The target was a PqqD family protein from Alphaproteobacteria, or possibly a single domain of it. The binding site combined a stretch of strand, a neighbouring helical surface and nearby loops, and the binder was a 113-residue nanobody. All the structures and binding effects here came from computation, and none was measured.

Target sequence: MIFPPETVFTRSPDPLTTEIDGDVVMMDLASSAYFNLDSIGAAIWARLETPTRFEDLCGELHARYDAPLDIIRRDVAALLADMLTHGLVRKEAT

Starting nanobody: QVQLQESGGGLVQPGGSLRLSCAASGTLVEDQDLGWYRQAPGKERELVASITSSNLLEYAESVEGRFTISRDNVKNTLYLQMNSLKPEDTAMYYCRDFNTDSWGQGTQVTVSS

Backbone model:
Amino acid sequence: MIFPPETVFTRSPDPLTTEIDGDVVMMDLASSAYFNLDSIGAAIWARLETPTRFEDLCGELHARYDAPLDIIRRDVAALLADMLTHGLVRKEAT
Amino acid sequence: QVQLQESGGGLVQPGGSLRLSCAASGTLVEDQDLGWYRQAPGKERELVASITSSNLLEYAESVEGRFTISRDNVKNTLYLQMNSLKPEDTAMYYCRDFNTDSWGQGTQVTVSS
């Protein structure tokens, strides 16, 4: 479940978002569902305001958090896959 | 074979709180996408909250801000913390494992004065 390092992700334009106590709350208007991210997910969401390569995202998180890079890649890839499934992020075409 | 067992339902007053538990066997809750559904009499079963193995959380609009889904990987148990309960929350609550499409037997929550 790992993306190629050059894969570019960005936020979907559809969700409305707000921050509550350091967590990100997103509302998908199409489904009327609410999604929450913990502090790590919130950091990823913040970075994806700008189109970001998977490799760059993982490297920035690795510099910020005390965890092995291979663990960061695995966990970031899993969250991005879930967010893609729910339409919260998108891959940019090349 | 995955088995799910709900507990923690009961009778509670409006404004009260309950915590539902879903004990899992045959799988690890940390590896699964899991959720809580509810079904009120005469209505279709509806998703209340879900949590993915990556900790992406989802809530129905009707429960946002009042309910919290979580899991305890050590106890291999999924939880639903229900606060500020309303009569409209009265339903049978079911735990579901999305990866295996497994369901528990349900636990009844009744909100009445």

Residues are numbered sequentially along each chain, with no antibody scheme. The starting model leaned on the nanobody's CDR2 loop. Its L57 and Y59 made backbone hydrogen bonds with the target's N36 and Y34, much as neighbouring strands pair in a sheet, while its T52 and S54 hydrogen-bonded to D82 on the target's helix.

## Trial 1: L56E

The L56E variant was predicted to be detrimental to binding. The binder's L56, in CDR2, nestled against the target's F35, D82, H86 and L88, bridging strand and helix. With glutamate there, no reliable binding arrangement emerged. A negative charge was probably unwelcome among oily side chains and so close to the acidic D82.

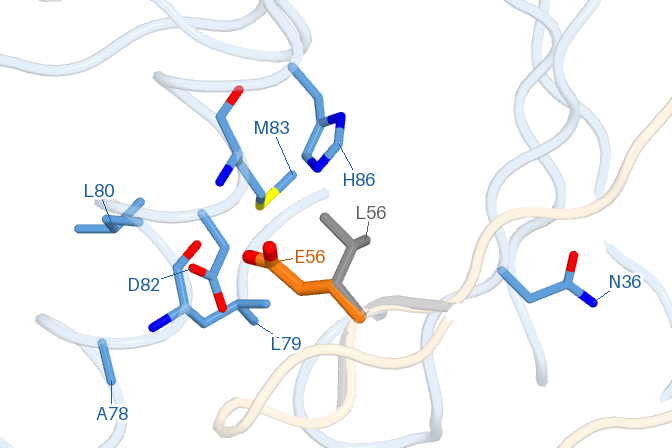
L56E laid onto the earlier pose near the target's L79, D82 and H86, with the old side chain gray, the new one orange and target residues blue. Dashes in these pictures mark polar contacts in a single prediction; the text follows the consensus of the predictions, so the two can differ.

## Trial 2: E58W

Introduced into this binder, E58W was a predicted setback. The CDR2 glutamate had rested against the target's A33 and F35. Tryptophan might seem a natural partner for those nonpolar residues, but the variant could not be placed with confidence. Its rigid rings may have been too bulky for a spot between the two backbone-paired residues.

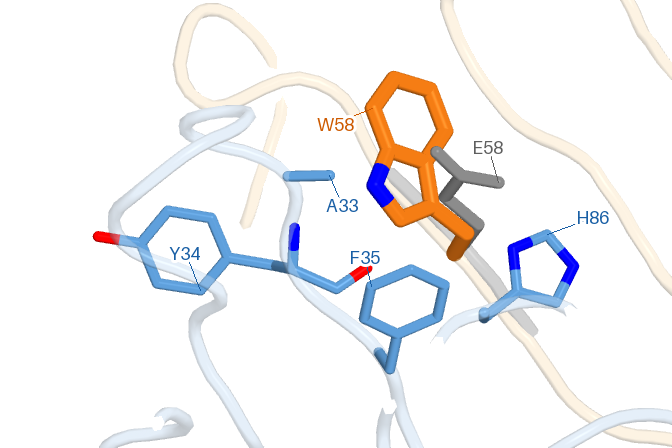
E58W overlaid on the earlier pose, with the target's A33, Y34, F35 and H86.

## Trial 3: L56R

With L56R in the binder, predicted affinity fell. Arginine could in principle pair with the target's D82, but the modelled complex became uncertain. Since both charges had now fared poorly here, losing leucine's fit against the target's F35 and L88 seemed a better explanation than charge repulsion alone.

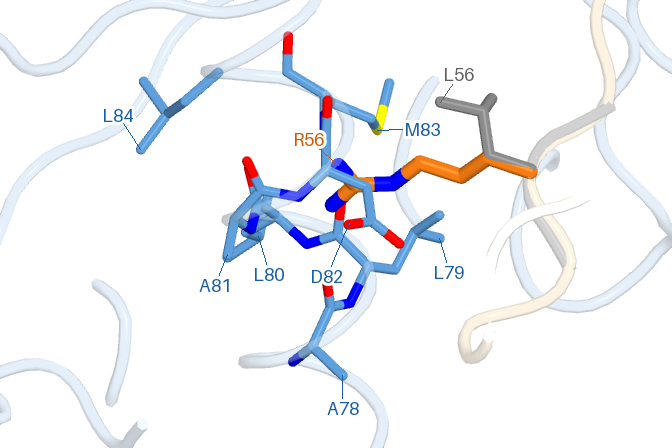
L56R overlaid on the earlier pose, with target residues including L79, D82 and M83.

## Trial 4: L56Q

The computed verdict on L56Q was unfavorable. Glutamine is uncharged and fairly close to leucine in size, yet it gave no dependable model of the complex. Even a neutral polar group was apparently a poor substitute in the largely hydrophobic patch that the binder's L56 had filled.

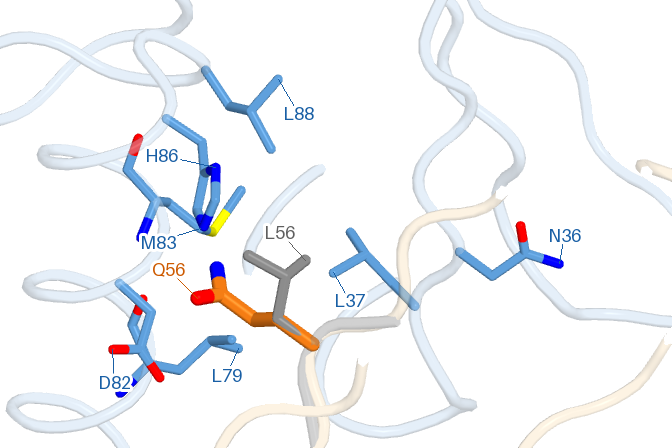
L56Q overlaid on the earlier pose, with target residues including L37, D82, H86 and L88.

## Trial 5: S54R

S54R was a step backward for predicted binding. The small CDR2 serine sat against the target's A78 and L79 while hydrogen-bonding to D82. Arginine offered a positive charge to that aspartate, but left the binder's placement in doubt. There may have been too little room for it so close to the helix.

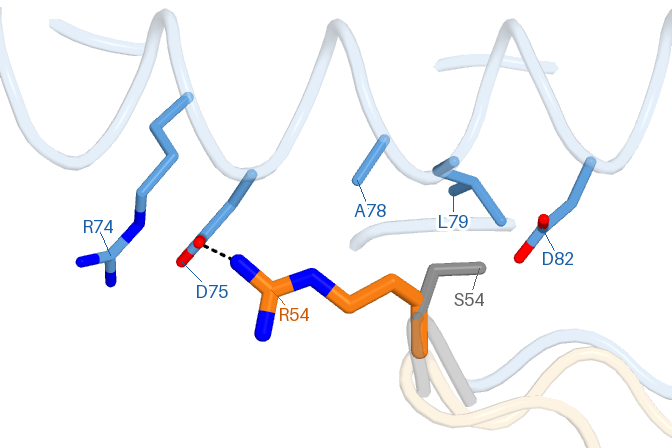
S54R beside the target's R74, D75, A78, L79 and D82.

## Trial 6: S54N

Predicted affinity dropped when S54N went into the binder. Asparagine is much smaller than arginine and can still donate hydrogen bonds, but it too produced no convincing complex. Together, the two substitutions suggested that serine's short reach was what let it meet the target's D82 while fitting against A78 and L79.

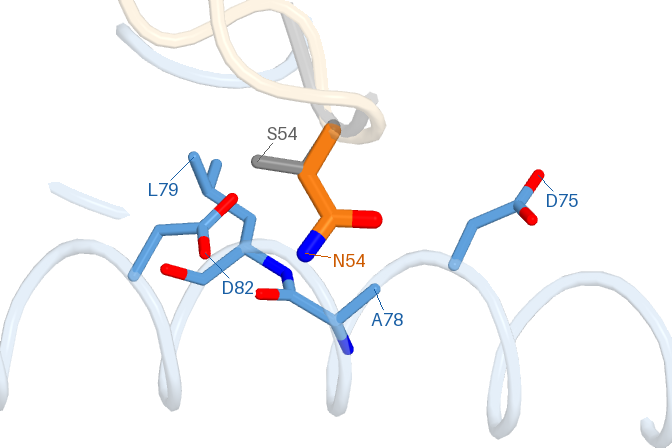
S54N overlaid on the earlier pose, with the target's D75, A78, L79 and D82.

## Trial 7: T52N

The T52N variant came out worse in the prediction. The binder's T52, also in CDR2, both touched the target's D82 and hydrogen-bonded to it. With asparagine, the binding geometry was unresolved. An amide holds its hydrogen-bond donor farther from the backbone than threonine's hydroxyl, which may have spoiled the fit.

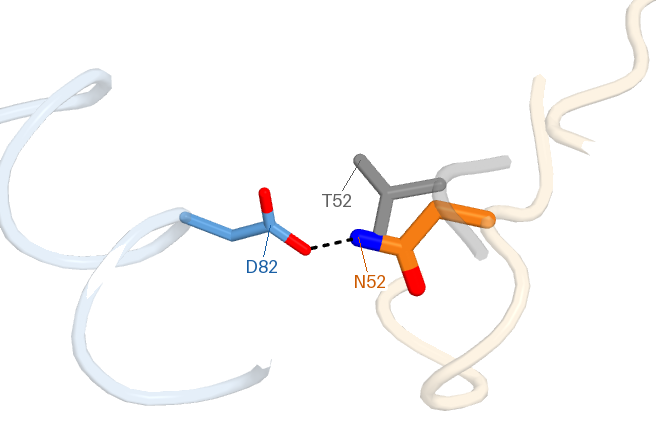
T52N next to the target's D82.

## Trial 8: F98W

F98W was computed to hurt binding. The binder's F98 lay in CDR3 and had no consistent contact with the target, yet the tryptophan variant yielded no trustworthy complex. The interface contacts did not explain this result.

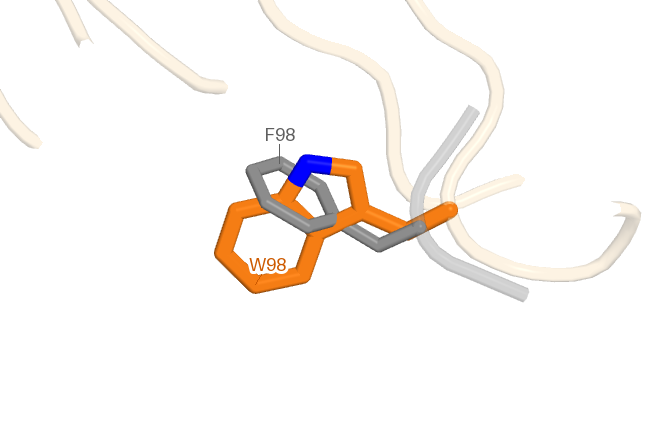
F98W, with no target residue close enough to be drawn.

## Trial 9: L56I

Putting L56I into the binder lowered its expected affinity. Isoleucine has leucine's size and oily character, but branches one carbon nearer the backbone, and that was enough to leave the complex poorly defined. Alongside the polar substitutions, this suggested that the patch around the target's F35 and L88 selected for shape as well as hydrophobicity.

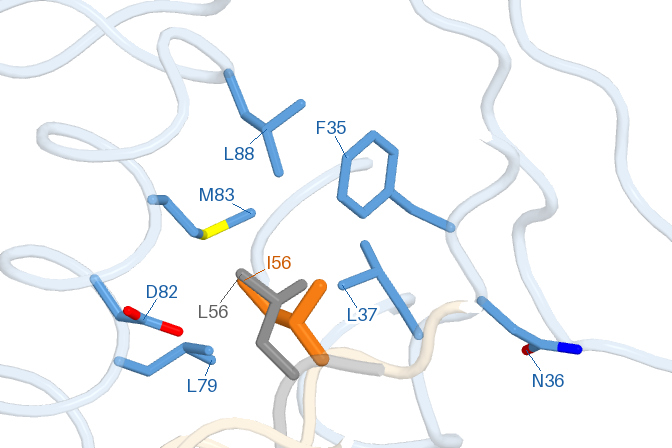
L56I among target residues including F35, L37, D82 and L88.

## Trial 10: L57E

For L57E, the predicted effect was harmful. The binder's L57 lay against the target's N36 and shared a backbone hydrogen bond with it. Glutamate has the same backbone groups, but the variant found no secure position on the target. Its charge may have been unsuitable near a site that included the target's acidic D38.

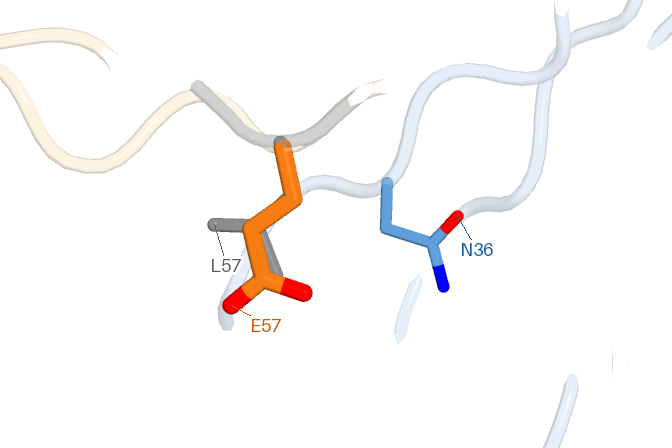
L57E overlaid on the earlier pose, beside the target's N36.

## Trial 11: Y59D

In this binder, Y59D set predicted binding back. The CDR2 tyrosine paired through its backbone with the target's Y34, and with aspartate the way the proteins met became unclear. Aspartate is generally a poor strand former, so it may have unsettled that pairing. The loss of the aromatic ring could also have mattered.

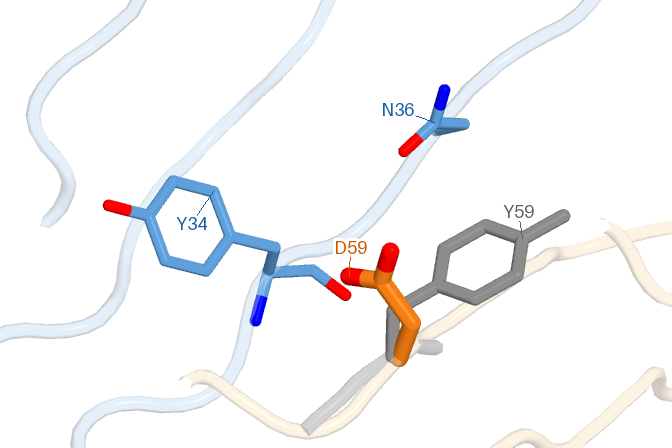
Y59D overlaid on the earlier pose, with the target's Y34 and N36.

## Trial 12: L57I

Modelled affinity declined with L57I. Isoleucine usually suits strands, but here no well-supported complex replaced the one in which the binder's L57 met the target's N36. Since the mutation preserved hydrophobicity, branching next to the backbone was a plausible culprit.

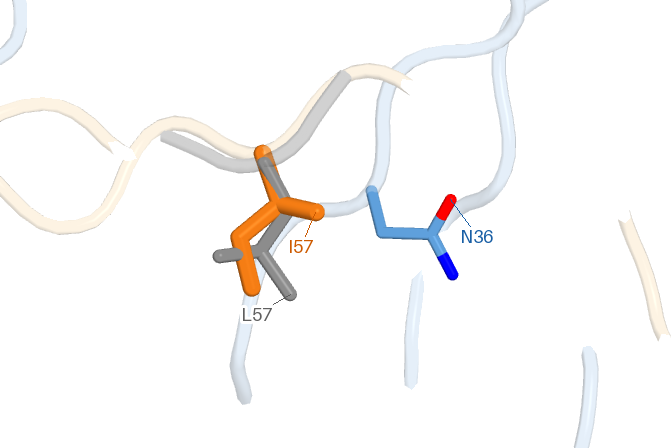
L57I beside the target's N36.

## Trial 13: N55R

The N55R variant was predicted to be strongly beneficial. The CDR2 asparagine had only grazed the target's N36, whereas arginine formed a salt bridge with D38 in a target loop. Its length and positive charge probably allowed an underused position to reach a new partner. The binder's L56 lost contact with the target's H86, a cost the gain apparently outweighed. N55R was kept, and this became the best design so far.

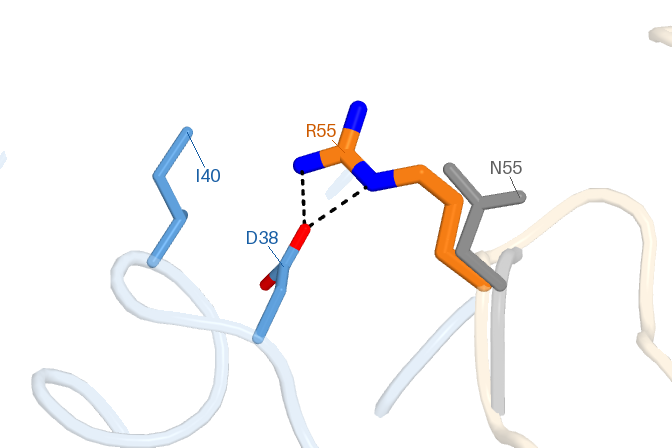
N55R with the target's D38 and I40.

## Trial 14: L57K

Added to the N55R design, L57K was a predicted improvement. Lysine kept the backbone hydrogen bond with the target's N36, although its side chain no longer rested there as leucine's had. The binder's Y59 also lost a contact with N36.

No new contact explained the gain. One possibility was a longer-range attraction to the target's acidic surface, which would fit glutamate's poor showing at this position. The best design so far now carried N55R/L57K.

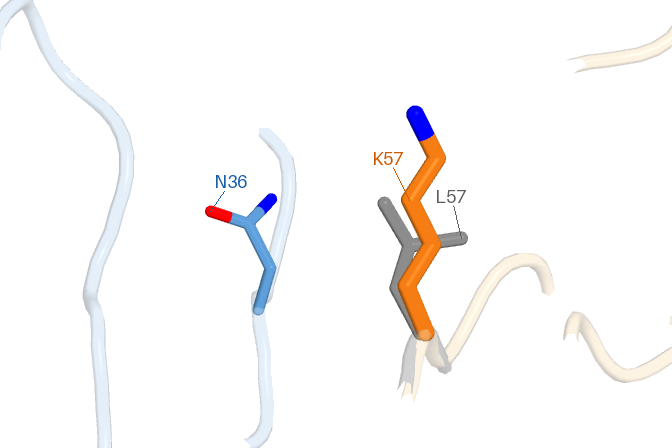
L57K beside the target's N36.

## Trial 15: K57T

When K57T went into that design, predicted affinity fell sharply. The backbone hydrogen bond with the target's N36 survived, so the contacts did not account for the drop. Threonine removed the positive charge and, like isoleucine, branches next to the backbone. Either feature could have contributed, and this trial could not separate them. Lysine stayed.

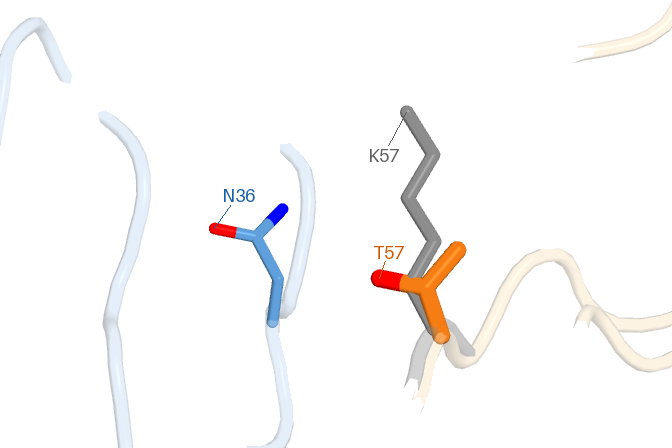
K57T beside the target's N36.

## Trial 16: D31Y

The computed effect of D31Y was inconsequential. Neither the aspartate nor the tyrosine at this CDR1 position kept a lasting contact with the target, which probably explained why such a large chemical change mattered so little. The mutation was not carried forward.

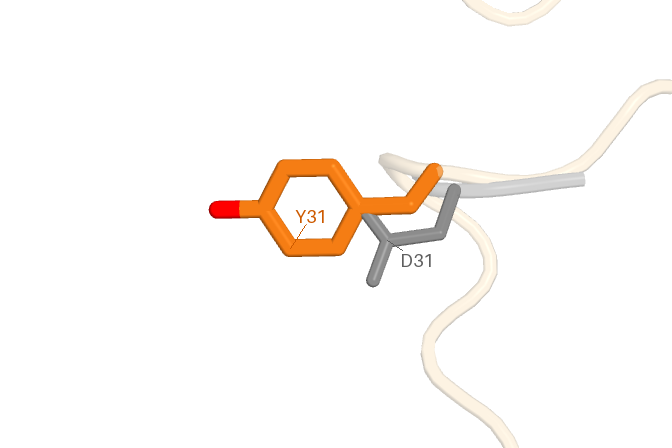
D31Y, with no target residue near enough to be shown.

## What this target wants

The best design overall was N55R/L57K. It was predicted to bind far better than the starting nanobody, with a confidently modelled interface.

Final nanobody: QVQLQESGGGLVQPGGSLRLSCAASGTLVEDQDLGWYRQAPGKERELVASITSSRLKEYAESVEGRFTISRDNVKNTLYLQMNSLKPEDTAMYYCRDFNTDSWGQGTQVTVSS

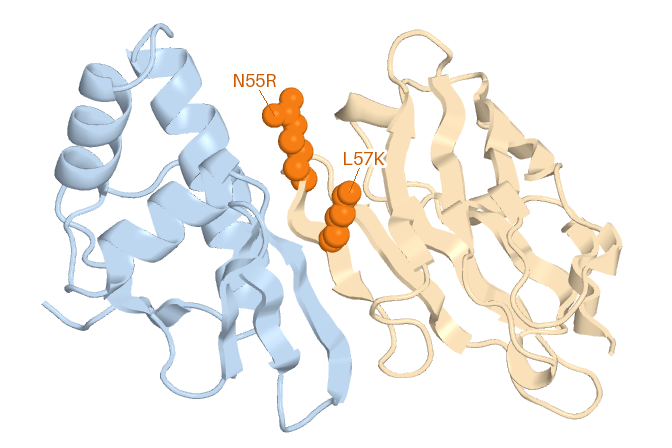
The whole final complex, with the target pale blue, the binder pale orange and the N55R and L57K side chains as orange spheres.

The predictions favored an interface carried by CDR2. On the helix side, that meant short hydroxyl side chains at the binder's T52 and S54 for the target's D82. In the middle it meant leucine at 56, which in the final model touched the target's F35, L37, D82 and L88. Along the strand, the binder's K57 and Y59 paired by backbone with the target's N36 and Y34, while E58 lay against A33 and F35. The framework's E61 and E64 also touched the target's Y34, but were never varied.

The predicted gains came from long, positive side chains at binder positions 55 and 57. Arginine at 55 gave the large one, with a salt bridge to the target's D38 when introduced, although that bridge was not among the final model's steady contacts.

Positive charge did not help everywhere, since arginine was disfavored at 54 and 56. The predictions also argued against polar residues or isoleucine at 56, asparagine at 52 or 54, glutamate, isoleucine or threonine at 57, aspartate at 59, and tryptophan at 58 or 98.